Biochemist: The target is the head-tail joining protein from Leclercia, or possibly one domain of it: MRAFNTQCMDALINSFGEPLVLDNGSTITVIFEQSEIAIQTTEGLIQTTENYFTCRREQITYDDSFVLNNVQYEVYNIIDDLSGLCNVYYRGLNT

The starting design is a 91-residue minibinder: SNYANVKIRFRGLSDAQLEVLEDLARLIARLGKLEIIIGEDYIILRGRKRLARKAAKVAVITFFNQLEDMVENGELDSFDPENLTITLEEN

A model of the two together, with the target as the first chain:
Amino acid sequence: MRAFNTQCMDALINSFGEPLVLDNGSTITVIFEQSEIAIQTTEGLIQTTENYFTCRREQITYDDSFVLNNVQYEVYNIIDDLSGLCNVYYRGLNT
Amino acid sequence: SNYANVKIRFRGLSDAQLEVLEDLARLIARLGKLEIIIGEDYIILRGRKRLARKAAKVAVITFFNQLEDMVENGELDSFDPENLTITLEEN
Repeated sequence: MRAFNTQCMDALINSFGEPLVLDNGSTITVIFEQSEIAIQTTEGLIQTTENYFTCRREQITYDDSFVLNNVQYEVYNIIDDLSGLCNVYYRGLNT
Repeated sequence: SNYANVKIRFRGLSDAQLEVLEDLARLIARLGKLEIIIGEDYIILRGRKRLARKAAKVAVITFFNQLEDMVENGELDSFDPENLTITLEEN
């Protein structure tokens, strides 16, 4: 997949995304996604869901965190597909 | 009734230009969670009506913006606007 110019990437993400305010005060545009994953255990296959969002690669780092619905989240994985976008996986910090 | 096929019909694209359009359309389909069908002279985006219409318009606009940038950067030769047509259809 080729990288598109900044204007194209901005047009794409802004057309389908929504704002997310990070703990450092910056606001980025994201597309929230959900995927099903299967975890193999000795007693069988466990189905669960994994939450991620898509955003511009340069707008997010592993140090970023945010609050959604009064729950604190941290970034734990970023998958870059070289398009200029990335999939950002996050998890709750408070249990 | 909320589901639609929006067709981007095109004529006069070089192979390099077509590759750009197809790559853009695939990315847009991924971001919008739309089905995509690629034919010889068309691309169809299928999904929720409002979203499929929006995606097709964004694809055409960003395609021309990307091409212009690539010509300015020397990545493509200039294109002939008189021979290039792109139209949107919905069925």

How does it sit?

Structural biologist: Structures and binding effects here are all predicted from modelled interfaces, not measured. Two binder helices meet the target. On the first, L24, L27, I28 and L31 cover a hydrophobic patch including target F4, M9, L12 and F16. The second runs from target F16 to the N-terminus.

Biochemist: Binder L31 packs against target L12, I31 and L85, and binder K54 hydrogen-bonds to target S15's backbone. Do L31I and K54R together disrupt association?

Structural biologist: Yes, predicted association suffers. No reliable pose emerges, and neither change can be singled out.

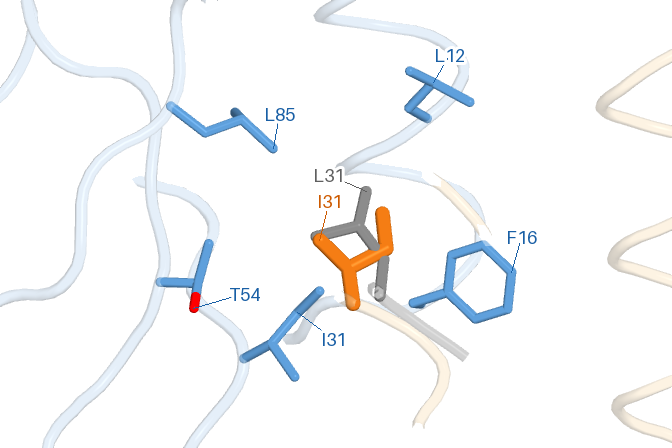
L31I beside target L12, F16, I31 and L85, with the old side chain gray, the new one orange and target residues blue. The close-ups each come from a single predicted structure, whose polar contacts are dashed; the text follows the consensus of the predictions, so the two can differ.

Biochemist: Binder L27 touches target F4, M9 and L12. Where does L27F land relative to the running best?

Structural biologist: Below it, as predicted, with an uncertain pose. A rigid ring may fit poorly where leucine nestles.

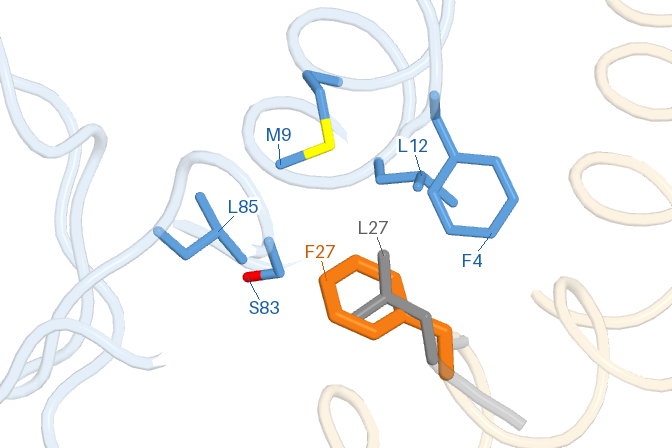
L27F with target F4, M9 and L12.

Biochemist: Binder V58 grazes target L12 and S15, and binder N65 grazes target N5. Do V58T and N65S make a better or worse binder?

Structural biologist: Neither; predicted binding stays comparable. The threonine meets target A11, and the new hydroxyls bond to target S15 and Q7, perhaps merely replacing bonds to water. Neither change is kept.

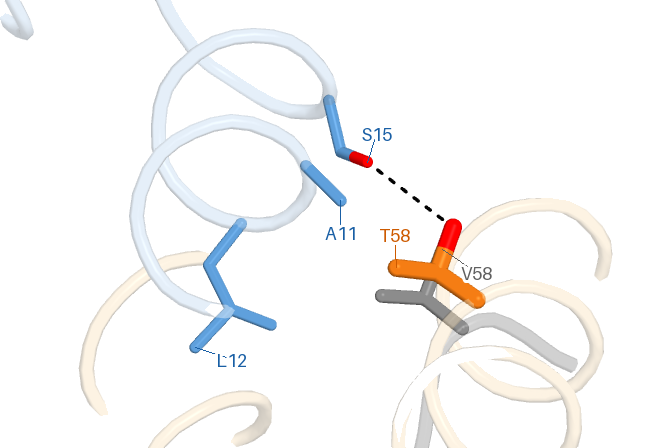
V58T with target A11, L12 and S15.

Biochemist: Binder V20 only brushes target R2 and F4. Does V20A disrupt association?

Structural biologist: Yes, in the prediction, and the pose becomes doubtful. Valine's shape may matter more than its light contact suggests.

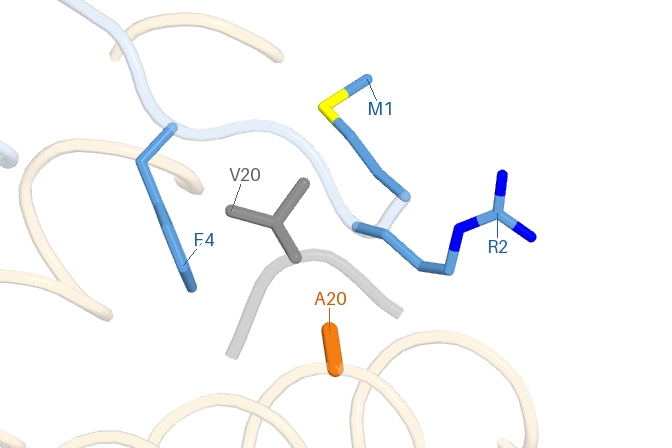
V20A with target M1, R2 and F4.

Biochemist: Where does V20W, at the same spot, land?

Structural biologist: Below the running best in the models, again without a dependable pose. Tryptophan is plausibly too large there.

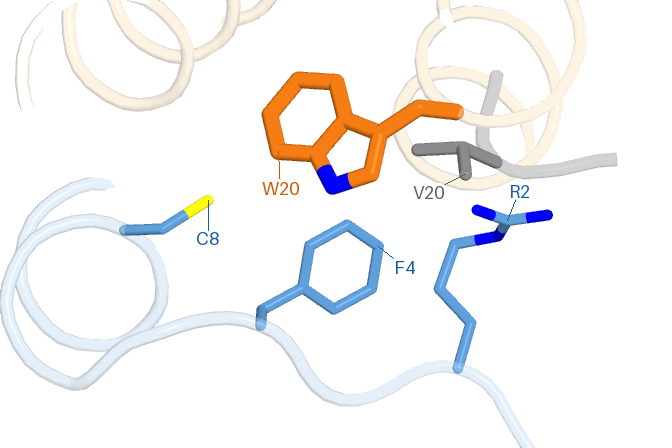
V20W with target R2, F4 and C8.

Biochemist: Binder A55 rests against target F16. Better or worse with A55Y?

Structural biologist: A worse predicted binder, with no settled placement. Alanine probably leaves room for F16 that tyrosine takes away.

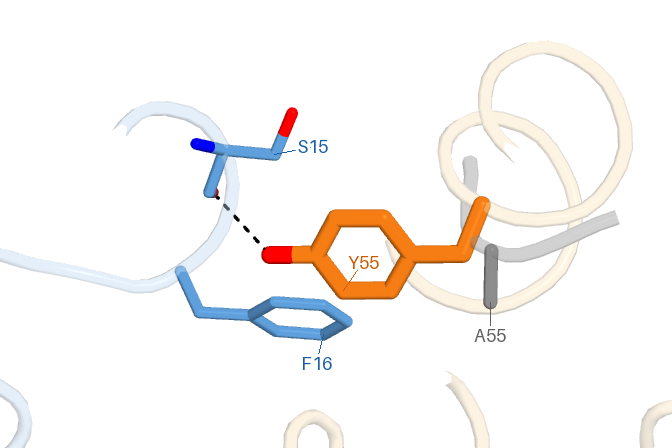
A55Y with target S15 and F16.

Biochemist: Binder I61, in the second helix, has no lasting target contact. Does I61E disrupt association?

Structural biologist: No, predicted association is promoted, and this becomes the running best. Glutamate makes no lasting contact either, so the contacts don't explain the gain.

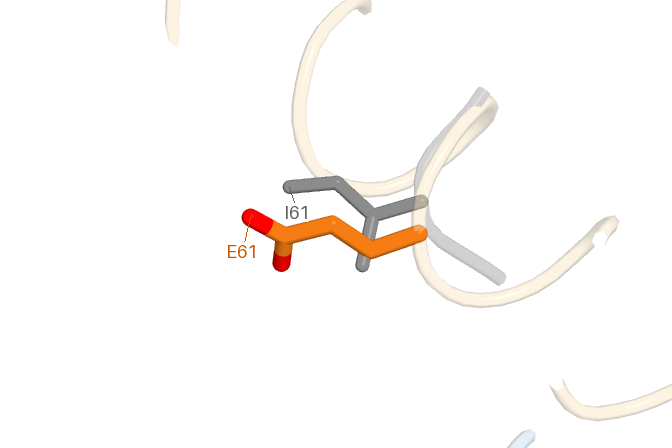
I61E, with no target residue close enough to draw.

Biochemist: Binder Q66 packs against target F4 and C8 and hydrogen-bonds to target N5, backbone included. Binder E75 skims target R2. Where does Q66K with E75N land?

Structural biologist: Far below the running best, by prediction, with no trustworthy pose. Glutamine both donates and accepts hydrogen bonds while lysine only donates, which could matter, but E75N may share the blame.

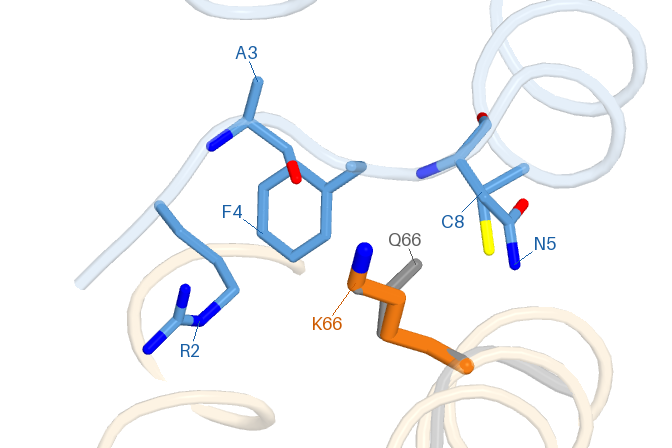
Q66K laid onto the earlier design's pose, with target F4, N5 and C8.

Biochemist: Binder L51 touches target F16. Better or worse with L51I?

Structural biologist: Neither; predicted binding is comparable. Isoleucine still reaches F16, so either shape seems acceptable. Leucine stays.

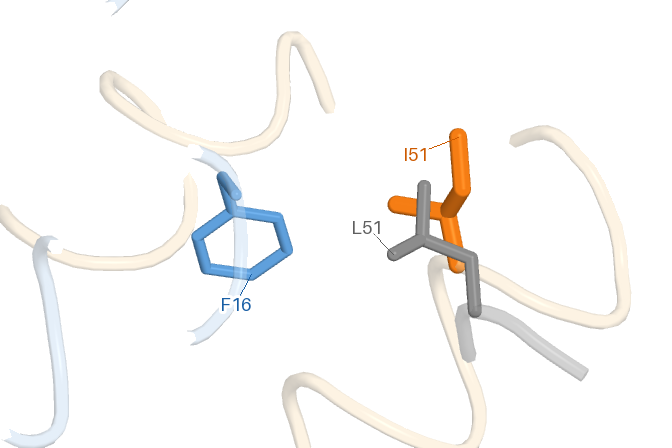
L51I with target F16.

Biochemist: Binder L24 packs against target F4 and L12. Does L24I disrupt association?

Structural biologist: Yes, the models show it weakened. Isoleucine keeps F4 but loses L12, probably because branching nearer the backbone changes its reach.

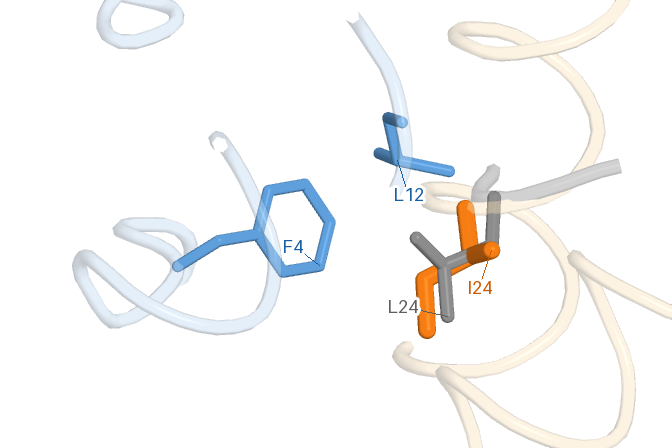
L24I with target F4 and L12.

Biochemist: Binder A56, in the second helix, has no stable target contact. Where does A56G land?

Structural biologist: Far above the running best in the prediction, so it joins I61E. Glycine itself stays out of contact, but binder V58 now packs against target A11, and binder N65 hydrogen-bonds to target N5 and Q7. Glycine usually destabilizes helices, yet losing the methyl might let this one settle differently.

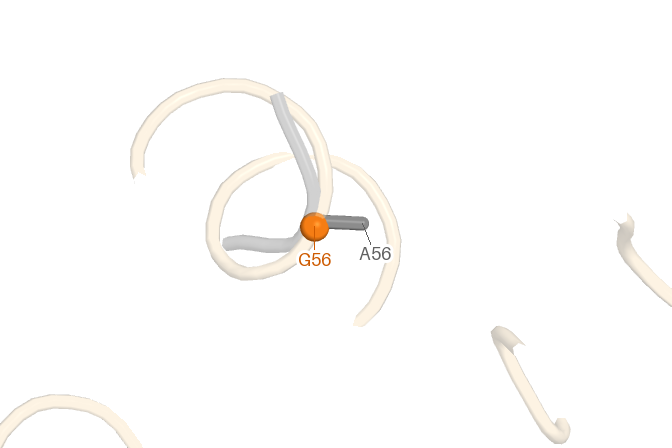
A56G, with no target residue close enough to draw.

Biochemist: Binder K54 lies against target S15 and bonds to its backbone. Better or worse with K54Y?

Structural biologist: A far worse predicted binder. Tyrosine still hydrogen-bonds to S15, though no longer to its backbone. Binder D23 loses its salt bridge to target R2, and binder V58 leaves target A11. Lysine's slender shape may help seat the helix.

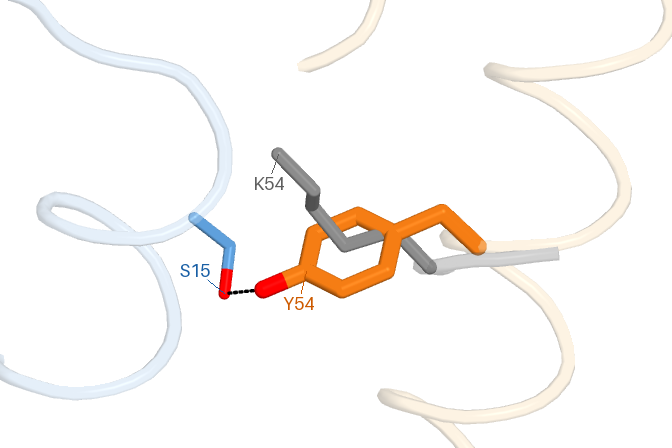
K54Y with target S15.

Biochemist: Back to binder V20, lightly touching target R2 and F4. Does V20M disrupt association?

Structural biologist: Yes, predicted association weakens. Methionine packs against F4, but binder D23's salt bridge and binder N65's bond to target N5 disappear. With alanine and tryptophan also worse, the position seems to suit valine's compact shape.

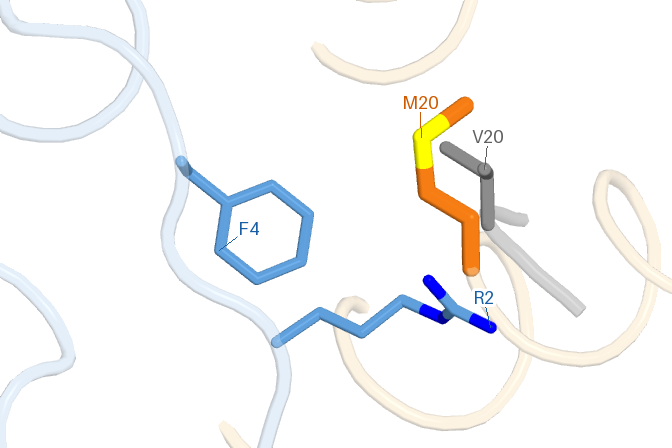
V20M with target R2 and F4.

Biochemist: Binder N91, the C-terminal residue, has no regular target contact. Where does N91Q land?

Structural biologist: On par in the predictions, and it isn't kept. Glutamine also stays clear of the target, and contacts shift elsewhere without net benefit.

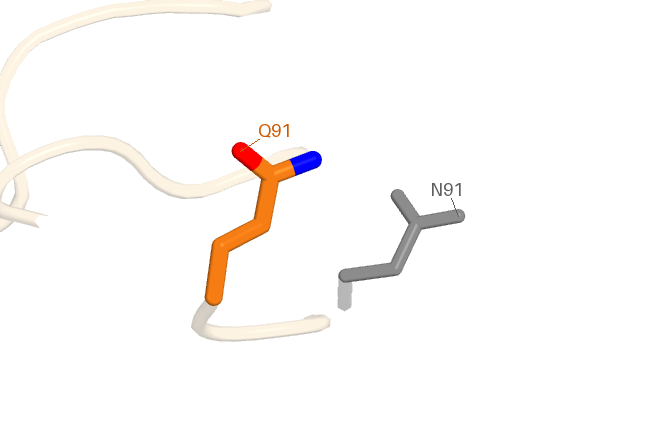
N91Q with the old binder laid onto the new pose and no target residue close enough to draw.

Biochemist: Binder L31 now touches target L12, F16, I31 and L85, while binder L45, on a strand, has no steady contact. Better or worse with L31F and L45F?

Structural biologist: A better predicted binder, and both are carried forward. Binder F31 keeps those partners and adds target I13 and T54, while binder R30 trades its salt bridge with target D81 for one with E33. The ring plausibly fills the hydrophobic patch more completely. Binder F45 stays off the interface, but may contribute, since neither change is tested alone.

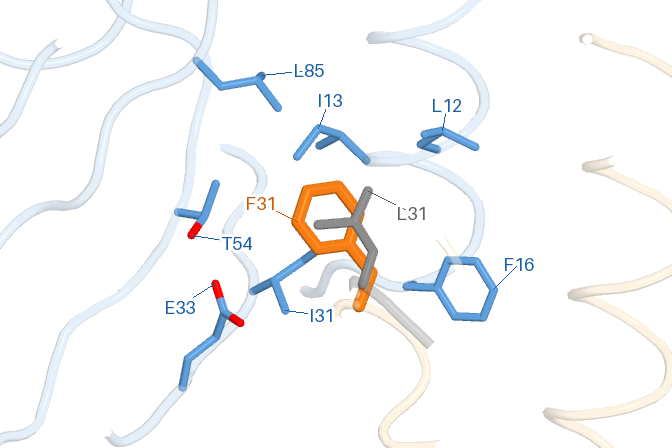
L31F with target L12, I13, F16, I31, T54 and L85.

Biochemist: Binder L27 now touches target M1, F4, M9 and L12, and binder L51 touches target F16. Do L27H and L51I disrupt association?

Structural biologist: Yes, association is predicted to weaken. Histidine retains only F4, and isoleucine hardly reaches F16. L51I alone was neutral earlier, so the likelier culprit is a polar ring in a greasy site.

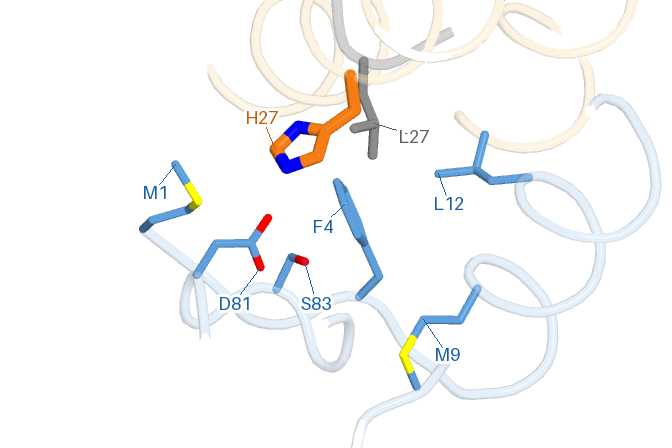
L27H with target M1, F4, M9 and L12.

Biochemist: Binder F31 contacts target L12, I13, F16, I31, T54 and L85. Where does F31W land?

Structural biologist: Below the running best, as modelled. Tryptophan gains target M9 but loses T54, and binder R30 loses its hydrogen bond to T54. The larger ring may crowd its neighbor.

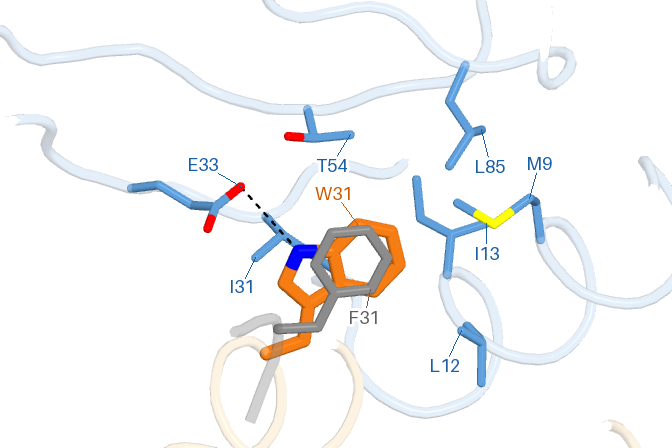
F31W with target M9, L12, I13, T54 and L85.

Biochemist: Binder L13, in a loop, has no persistent target contact. Better or worse with L13Y?

Structural biologist: Neither; predicted binding stays comparable. Tyrosine doesn't engage the target either, and leucine stays.

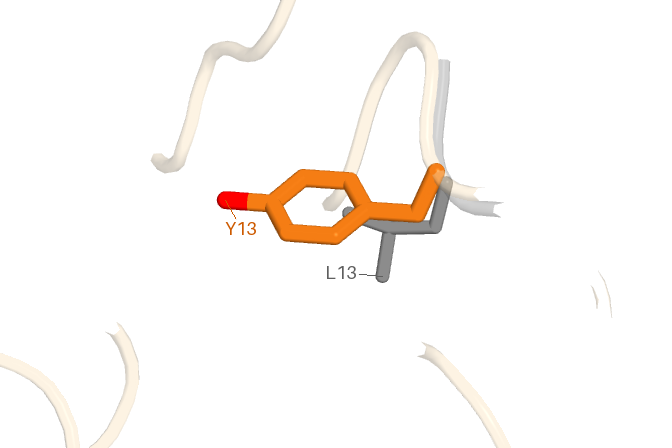
L13Y, with no target residue close enough to draw.

Biochemist: Which design is best overall?

Structural biologist: The one with L31F, L45F, A56G and I61E, predicted to bind far better than the start, with a confidently modelled interface: SNYANVKIRFRGLSDAQLEVLEDLARLIARFGKLEIIIGEDYIIFRGRKRLARKAGKVAVETFFNQLEDMVENGELDSFDPENLTITLEEN

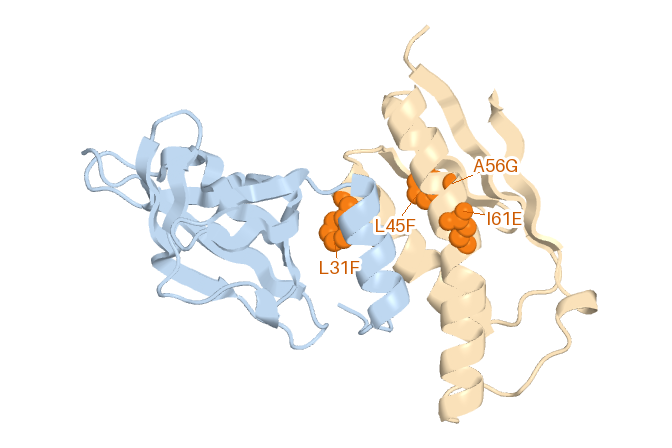
The final complex, target pale blue and binder pale orange, with side chains that differ from the start as orange spheres.

Biochemist: So what does this target want from a binder?

Structural biologist: The predictions favor a close-fitting hydrophobic core against target F4, M9, L12 and F16. On the binder, that means leucines at 24 and 27, isoleucine at 28, phenylalanine rather than tryptophan at 31, and L51 and V58 beside target F16.

Polar contacts surround that core. Binder D23 and R30 form salt bridges with target R2 and E33, binder K54 holds target S15's backbone, and binder N65 and Q66 hydrogen-bond to target N5. Glycine at binder 56 and glutamate at 61 are favored without steady target contact.

The predictions argue against rings at binder 27, tyrosine at 54 or 55, isoleucine at 24, and shrinking or enlarging V20. Lysine at 66 is suspect too, though it appears only alongside another change.